# Reshaping a nanobody against a cupin domain-containing protein

The target is a cupin domain-containing protein from Candidatus Microthrix sp.

Target sequence: MYADLVDPPGAEGRKLSLVRYTIAPGAKLVPHVHPGVQMARIESGTLTYTIESGTALVRRAGSTTDEPETGPTTITLEVGDAVIEQDNMVHFGENRSSKELVIIAALLTKDGMKLAEPVTTTSAPD

Starting nanobody, numbered sequentially along the chain: QVQLVETGGGLVQPGGSLRLSCTASGFTFDSFEMTWYRQAPGKQRELVAVISPSGSDTNYTDSVRGRFTISRDNTKNMVYLQMNSLKPEDTAVYYCNVELLDSWGQGTQVTVSS

Predicted starting complex, target first:
Amino acid sequence: MYADLVDPPGAEGRKLSLVRYTIAPGAKLVPHVHPGVQMARIESGTLTYTIESGTALVRRAGSTTDEPETGPTTITLEVGDAVIEQDNMVHFGENRSSKELVIIAALLTKDGMKLAEPVTTTSAPD
Amino acid sequence: QVQLVETGGGLVQPGGSLRLSCTASGFTFDSFEMTWYRQAPGKQRELVAVISPSGSDTNYTDSVRGRFTISRDNTKNMVYLQMNSLKPEDTAVYYCNVELLDSWGQGTQVTVSS
Repeated sequence: MYADLVDPPGAEGRKLSLVRYTIAPGAKLVPHVHPGVQMARIESGTLTYTIESGTALVRRAGSTTDEPETGPTTITLEVGDAVIEQDNMVHFGENRSSKELVIIAALLTKDGMKLAEPVTTTSAPD
Repeated sequence: QVQLVETGGGLVQPGGSLRLSCTASGFTFDSFEMTWYRQAPGKQRELVAVISPSGSDTNYTDSVRGRFTISRDNTKNMVYLQMNSLKPEDTAVYYCNVELLDSWGQGTQVTVSS
């Protein structure tokens, strides 16, 4: 399921998006940033979540407390866990399991931008 | 395994039109933005167009805006690029791409010449 609204009332110049990511077993997304905020919740499966730089806010299922996670770090997000990713936070996800991973995400991003921008790795050159 | 296969390139006169197609498989197609890139000889690959997962939102590089239209059919796992009013500077290999999976097709050649 996917929906969006460009220039929503009160947030002109932005795009509000609702996205259902379905990630196959073994799939790995490249490091990227969002041009805005993403709030995501694990619907099914398990996300191996790597922050390369910046801080995400993680809320574990059943908790009322946001836990800051600052990169570089790798954590696991399970069903019902949520994460808030802000502008310029470099991160990626991986499905290391044999089951489908489903993530429901809401994004508020700059109008005229892609929802995610891949970034060059910060690995040392030769 | 992610596969992207571009078709529809060819030789066309200036002012002509072509429609490129990209067949996608091996991933959940409607979860991802799809992108067209192009690369002219001796130049870096450049963004041409991007389309949201649903197809409801599109964007273009300035040099093609108003002439090219990106679209997708999520029931067929297809992405299209309608190219109108073609110019010699549009001559390039055109690639379909899923950026978040770092996945590229083999490309299709578009040549605009009299």

Everything below is computed: the structures are models, and each verdict on binding comes from a structure prediction model's view of the interface, not from an assay.

## Trial 1: S31N + E33D

This trial made two changes in CDR1. The S31N + E33D mutant should bind the target far less avidly than the starting nanobody, which stayed the working design. S31 had hydrogen-bonded to the backbone of the target's R20 and T22. E33 had packed on the target's K114 and L115 and hydrogen-bonded to the backbone of L115. The model settled on no reliable arrangement for the mutant, so its new contacts can't be read. Aspartate keeps glutamate's charge but is shorter, which may have cost reach at 33, though the pair can't be separated.

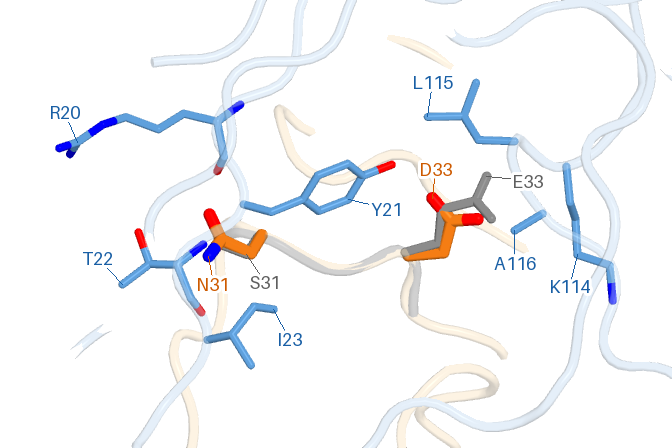
S31N and E33D laid onto the earlier design's pose, near target residues R20, T22, K114 and L115; old side chains are gray, new ones orange and the target's residues blue. These views use one predicted model apiece and draw its polar contacts as dashes; the text follows the consensus of the predictions, so the two can differ.

## Trial 2: D57Y

This trial changed one CDR2 residue. The D57Y variant should bind the target more tightly than the working design, and it took over that role. D57 had formed a salt bridge with the target's K15. Y57 gave that up, but packed on the target's V6 and K15 and hydrogen-bonded to D111 and to the backbone of G112. The binder's Y37 and L47 also picked up contacts with K114. A likely reason is that the larger aromatic ring offered more surface while its hydroxyl kept some polar bonding.

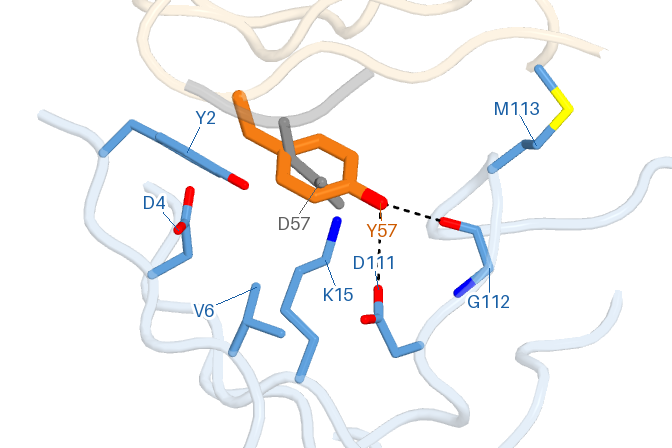
D57Y with target residues V6, K15, D111 and G112.

## Trial 3: L100Q

The next change fell in CDR3. Basically, L100Q pushed predicted binding sharply downward, and the working design stayed put. L100 had packed on the target's H32 and A116, while its backbone paired with the backbone of V30. With glutamine there, the model found no dependable way to dock the nanobody. The side chains are similar in length, so the likelier problem is polarity: glutamine's amide is a poor replacement for a greasy leucine packed against the target.

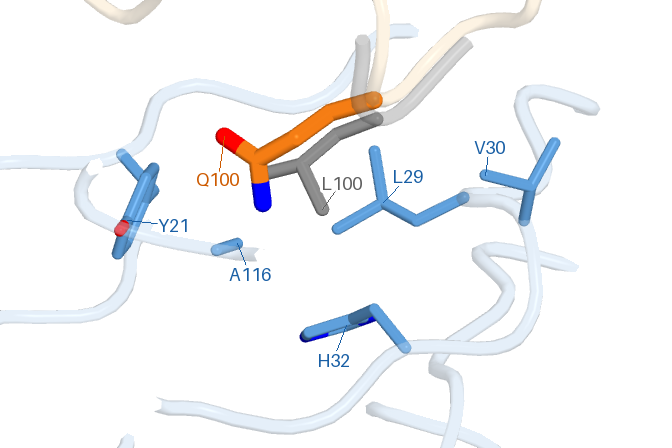
L100Q with target residues V30, H32 and A116.

## Trial 4: E99D

This trial shortened an acidic CDR3 side chain. Following E99D, predicted binding to the target was enhanced, so the change was carried forward alongside Y57. E99 had made a salt bridge with the target's K114 and packed on both K114 and P118. D99 kept the salt bridge and the packing on P118, but no longer packed on K114. Keeping the negative charge opposite a lysine makes sense of why the change was tolerated. The contacts don't show why it should be an improvement.

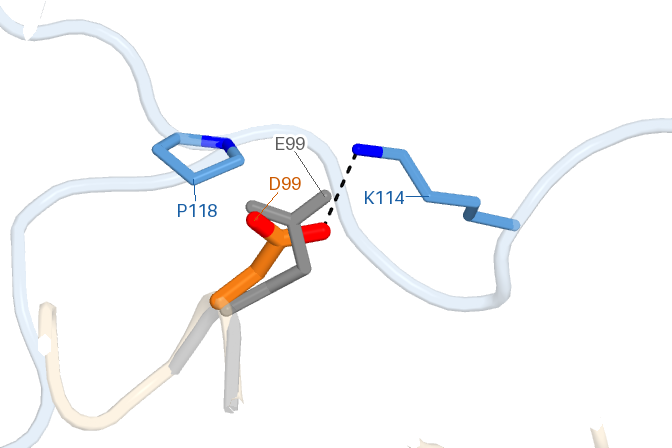
E99D with target residues K114 and P118.

## Trial 5: T28D + Y57R

This trial paired a CDR1 change with one in CDR2. I'd call T28D + Y57R a loser for binding the target, as predicted, and the working design was kept. T28 had packed on the target's T22 and hydrogen-bonded to its backbone; D28 kept only the packing. Y57 had packed on V6 and K15 and bonded to the backbone of G112. R57 instead packed on D4 and V6 and formed a salt bridge with D4. That new bridge evidently didn't make up for the losses, one of which may be R57's proximity to the like-charged K15.

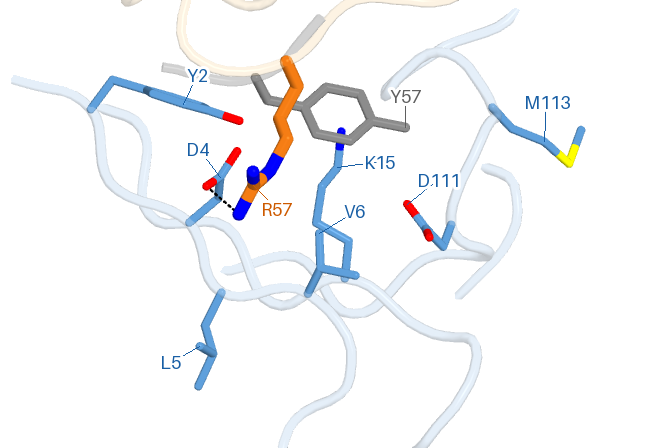
Y57R with target residues D4, V6, K15 and D111.

## Trial 6: S31G

Here a CDR1 side chain was removed. The S31G mutant should bind the target less avidly than the working design, which therefore stood. S31 had hydrogen-bonded to the backbone of the target's R20 and T22 and packed on Y21. G31 made only glancing contact with that strand, and neighbouring T28 lost its hydrogen bond to the backbone of T22. Glycine has no side chain to offer a hydrogen bond, which probably accounts for much of the drop.

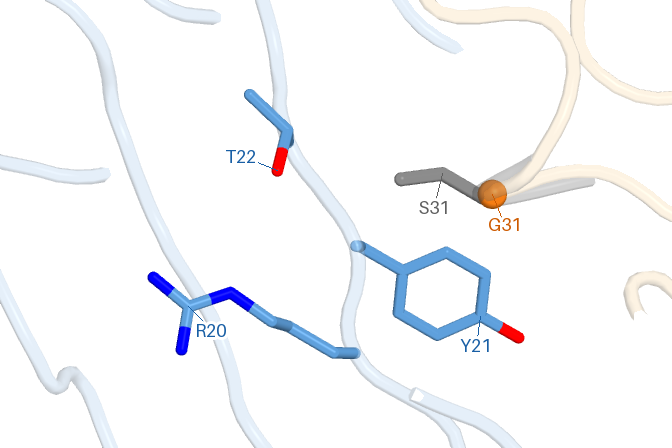
S31G with target residues R20, Y21 and T22.

## Trial 7: E33M

This trial put a neutral side chain at a charged CDR1 position. The E33M variant should bind the target far less tightly than the working design, which was retained. E33 had packed on the target's K114 and L115 and hydrogen-bonded to the backbone of L115 and A116. The model gave no trustworthy placement for the mutant. Methionine is of similar length but carries no charge and can't replace those hydrogen bonds, so losing the carboxylate is the probable fault.

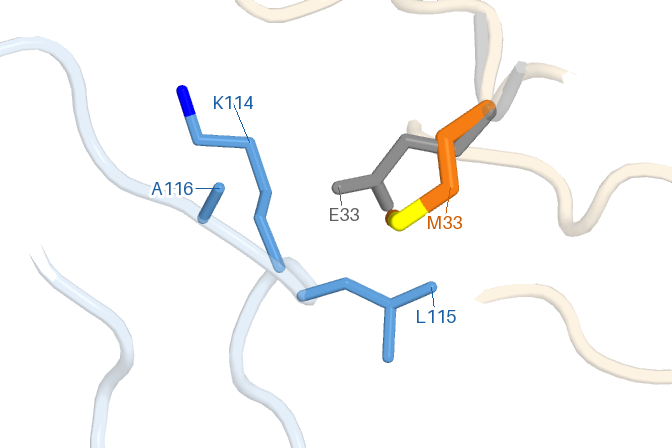
E33M laid onto the earlier design's pose, with target residues K114, L115 and A116.

## Trial 8: T28D + D99F

This trial joined a CDR1 change to one in CDR3. Basically, T28D + D99F pushed predicted binding steeply downward, leaving the working design in place. T28 had packed on the target's T22 and bonded to its backbone; D99 had held a salt bridge with K114 and packed on P118. The model could not place the double mutant with any confidence. Phenylalanine can't form a salt bridge with lysine, a plausible cause, but T28D came along with it and may share the blame.

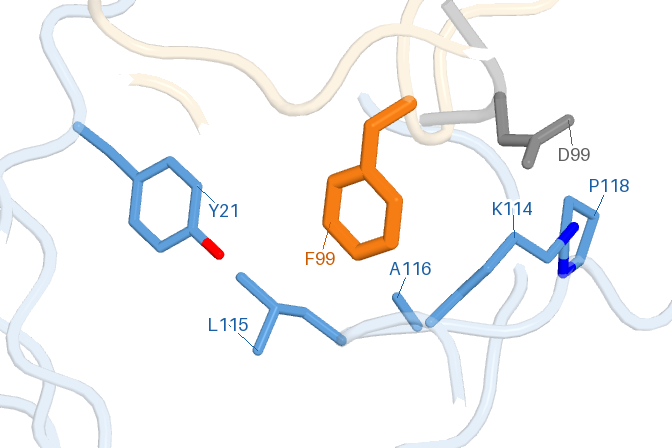
D99F laid onto the earlier design's pose, with target residues K114, A116 and P118.

## Trial 9: D30I + Y57D

This trial changed CDR1 and returned position 57 to its starting residue. Following D30I + Y57D, predicted binding was essentially unaltered, and the working design was not replaced. Neither D30 nor I30 made a steady contact with the target. D57 regained the salt bridge with the target's K15, but sat near the like-charged D4 and D111 and lost the tyrosine's packing on V6. Gains and losses may have cancelled. The pairing leaves open whether I30 helped indirectly.

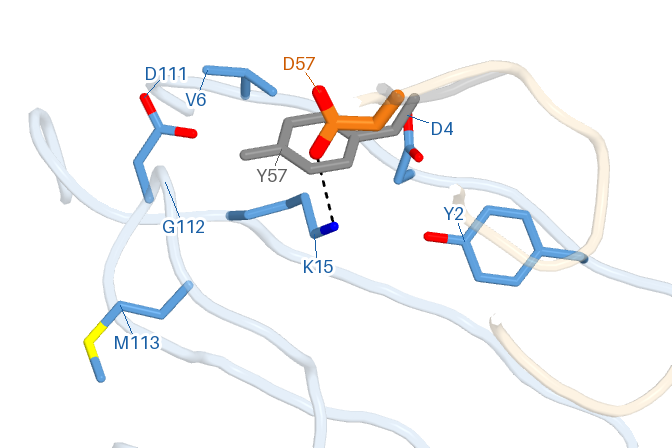
Y57D with target residues D4, K15, D111 and G112.

## Trial 10: E33L

Position 33 in CDR1 changed again, this time to leucine. I'd call E33L a loser for binding the target, by a wide predicted margin, and the working design held. The glutamate's packing on the target's K114 and L115, and its hydrogen bonds to the backbone of L115 and A116, had no readable counterpart, because the model reached no convincing docked arrangement. Leucine is greasy and uncharged, so it probably left the polar groups here without a partner.

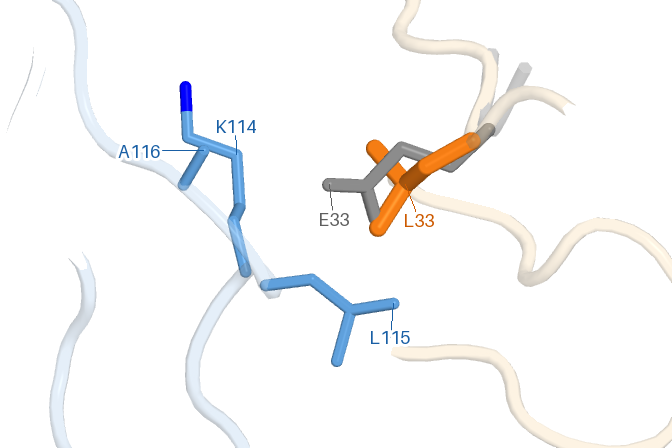
E33L with target residues K114, L115 and A116.

## Trial 11: T28H + D30W

This trial changed two CDR1 residues. The T28H + D30W mutant should bind the target about as avidly as the working design, which was kept. H28 still packed on the target's T22 but lost the hydrogen bond to its backbone. Position 30 made no steady contact before or after, even with a large tryptophan. The binder's T35 newly packed on K114. That small gain may have offset the lost bond, but the contacts don't settle it.

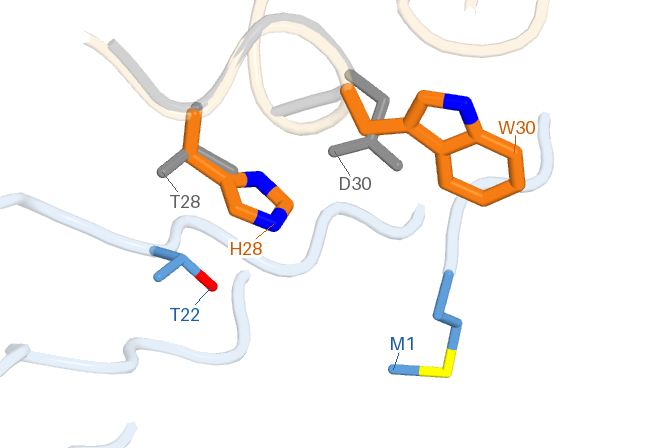
T28H and D30W with target residues M1 and T22.

## Trial 12: L101F

This trial enlarged a CDR3 side chain. The L101F variant should bind the target about as well as the working design, so nothing was carried forward. L101 had only skimmed the target's K28, L29 and V30, while F101 packed more firmly on L29. Both residues are hydrophobic, which fits the tolerance. The extra aromatic contact apparently added little of value.

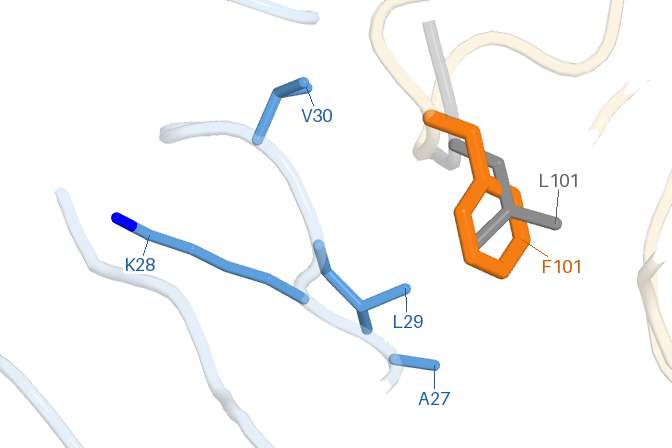
L101F with target residues K28, L29 and V30.

## Trial 13: S31G + S52N

This trial combined S31G with a CDR2 change. Basically, S31G + S52N pushed predicted binding far downward, and the working design remained. As with S31G alone, the hydrogen bonds from S31 to the backbone of the target's R20 and T22 vanished, as did T28's bond to T22. E33 also stopped packing on L115. N52 still packed on Y2, as S52 had. S31G alone had cost less against the same working design, so S52N seems to have added harm, though its own contacts don't show how.

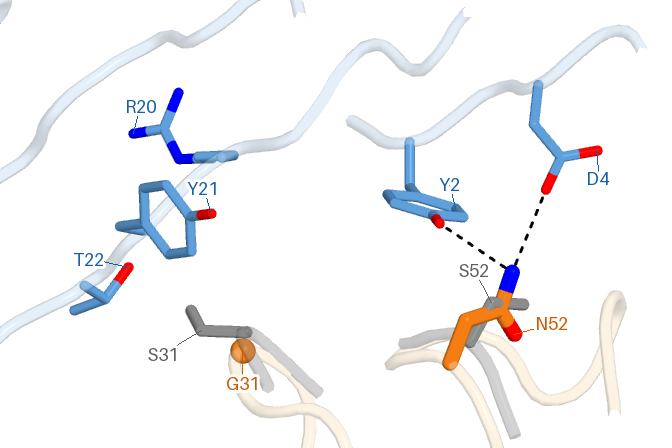
S31G and S52N with target residues Y2, R20, Y21 and T22.

## Trial 14: V50W + D102E

This trial changed CDR2 and CDR3 together. Following V50W + D102E, predicted binding to the target was enhanced, and both changes entered the working design. V50 had only grazed the target's K114, whereas W50 packed on G112, M113 and K114. E102 kept the packing on V30 that D102 had made. S56 lost a hydrogen bond to D4. The tryptophan's broad aromatic surface is the more visible gain, but the two changes were never tested apart.

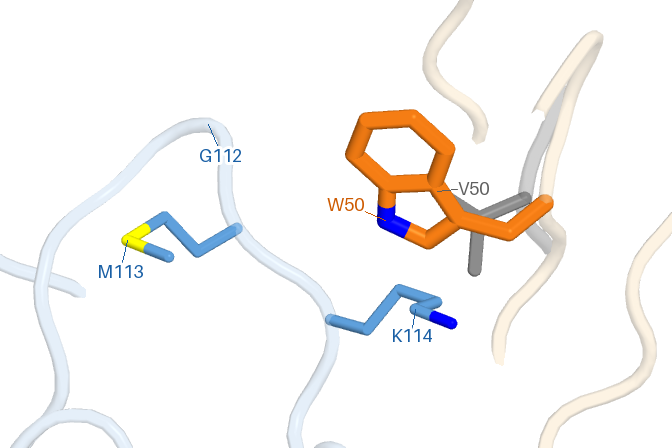
V50W with target residues G112, M113 and K114.

## Trial 15: S31N + Y57W

This trial changed CDR1 and CDR2. I'd call S31N + Y57W a loser for binding the target, on the predictions, and the working design stayed. N31 kept S31's listed contacts with the target's R20, Y21 and T22. W57 packed on K15 and G112 but lost the tyrosine's packing on V6 and its hydrogen bonds to D111 and the backbone of G112. Elsewhere, F32 stopped packing on L29 and W50 on M113. Tryptophan lacks tyrosine's hydroxyl, a likely part of the cost, though N31 can't be cleared.

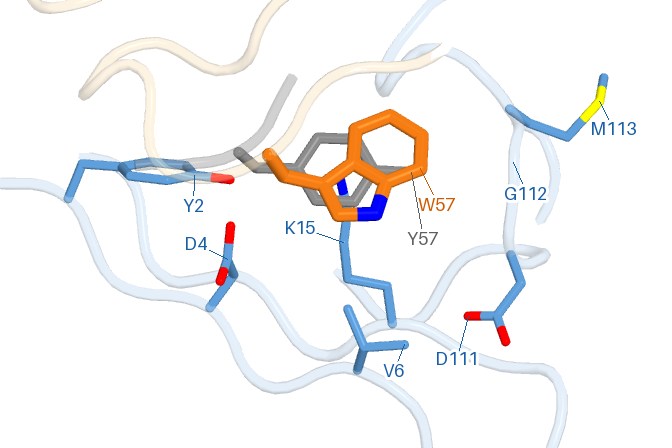
Y57W with target residues V6, K15, D111 and G112.

## Trial 16: F32I

This trial replaced an aromatic CDR1 residue. The F32I mutant should bind the target far less avidly than the working design, which was kept. F32 had packed on the target's Y21 and L29; I32 made no steady contact at all. Nearby, T28 and S31 both lost their hydrogen bonds to the backbone of T22. Isoleucine is hydrophobic too, so the trouble probably lies in its smaller size and lack of an aromatic ring.

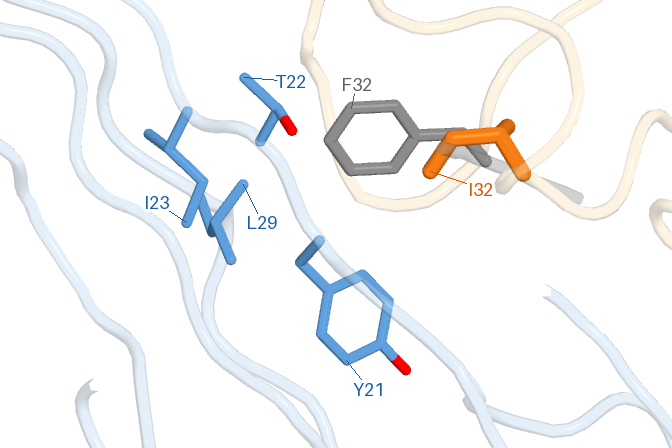
F32I with target residues Y21, T22 and L29.

## Trial 17: S31Q

This trial lengthened the side chain at position 31 in CDR1. The S31Q variant should bind the target less tightly than the working design, which stood. Q31 packed on the target's R20, Y21 and T22 and hydrogen-bonded to T22, but lost the bond to the backbone of R20. T28 let go of T22 entirely, and F32 no longer packed on L29. The bulkier glutamine made plenty of contacts itself, but may have crowded its neighbours out of theirs.

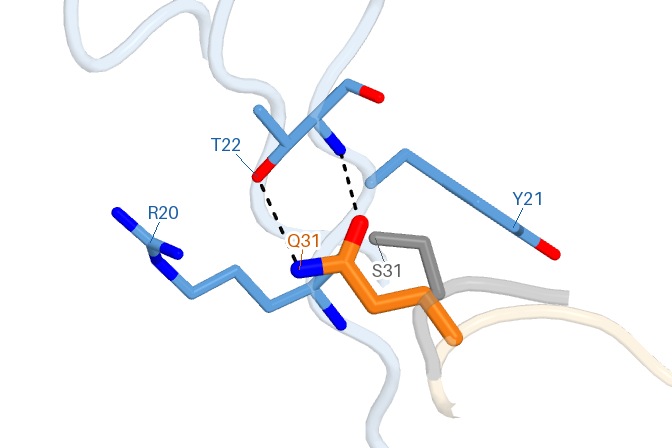
S31Q with target residues R20, Y21 and T22.

## Trial 18: L101E

This trial placed a charge at position 101 in CDR3. Basically, L101E pushed predicted binding almost nowhere, and the working design was unchanged. L101 had packed on the target's L29. E101 packed instead on K28 and V30, and its backbone paired with that of K28. F32 lost its packing on Y21 and L29, while T35 and L47 gained contacts with K114. Glutamate's charge suits a neighbouring lysine, which may have helped balance the losses.

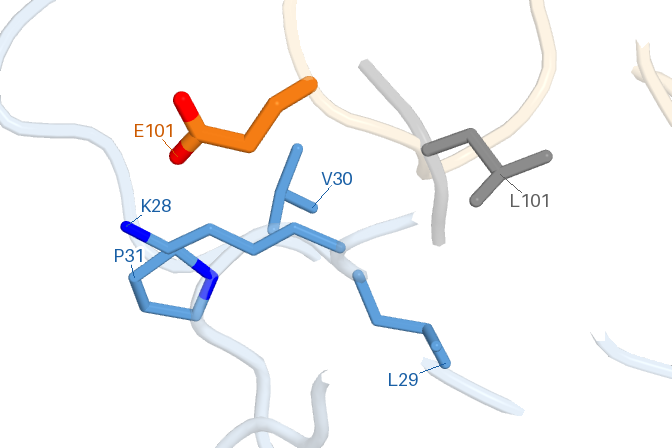
L101E with the old binder laid onto the new pose, near target residues K28, L29 and V30.

## The final design

The best design overall was the one from trial 14, carrying D57Y, E99D, V50W and D102E. It is predicted to bind far better than the starting nanobody, with a confidently modelled interface.

Final sequence: QVQLVETGGGLVQPGGSLRLSCTASGFTFDSFEMTWYRQAPGKQRELVAWISPSGSYTNYTDSVRGRFTISRDNTKNMVYLQMNSLKPEDTAVYYCNVDLLESWGQGTQVTVSS

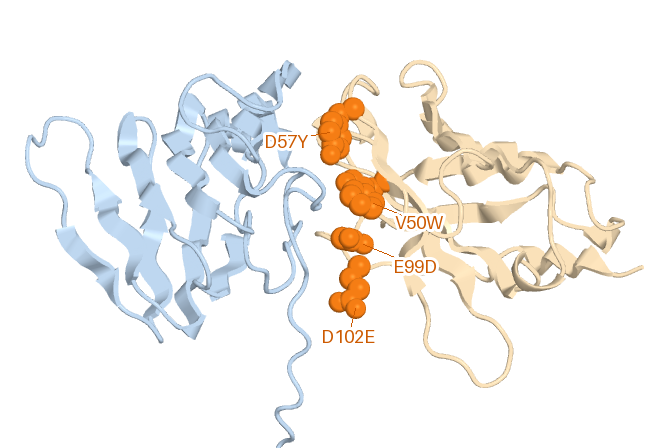
The whole final complex, with the target in pale blue, the binder in pale orange and the side chains that differ from the start as orange spheres.

## What this target wants from a binder

The predictions favor a CDR1 that fits closely along the target's R20–T22 strand. Position 31 wants a small side chain that can hydrogen-bond to the strand's backbone: serine was never matched, and both glycine and glutamine cost binding on their own. Position 32 wants a large aromatic ring against Y21 and L29. Position 33 wants glutamate, since methionine and leucine were each predicted to be far worse; aspartate also failed, but only alongside S31N.

Around the target's K114, the predictions favor an acid at position 99, with aspartate preferred to glutamate. Phenylalanine there fared badly, though in a pair. Position 100 wants a hydrophobic leucine against H32 and A116, not a polar glutamine.

In CDR2, tyrosine at 57 looks useful for combining aromatic packing with hydrogen bonds near K15 and G112. Its lead over aspartate is less certain, since Y57D with D30I came out about even. Tryptophan at 50 is promising for covering G112 to K114, but its benefit is tied to D102E. Serine at 52, beside Y2, is best left alone.

Positions 30 and 101 look forgiving, with 30 tested only in pairs. Position 28 tolerated histidine when paired with D30W. The main things to avoid are removing the charge at 33, shrinking the ring at 32, and enlarging or deleting the side chain at 31.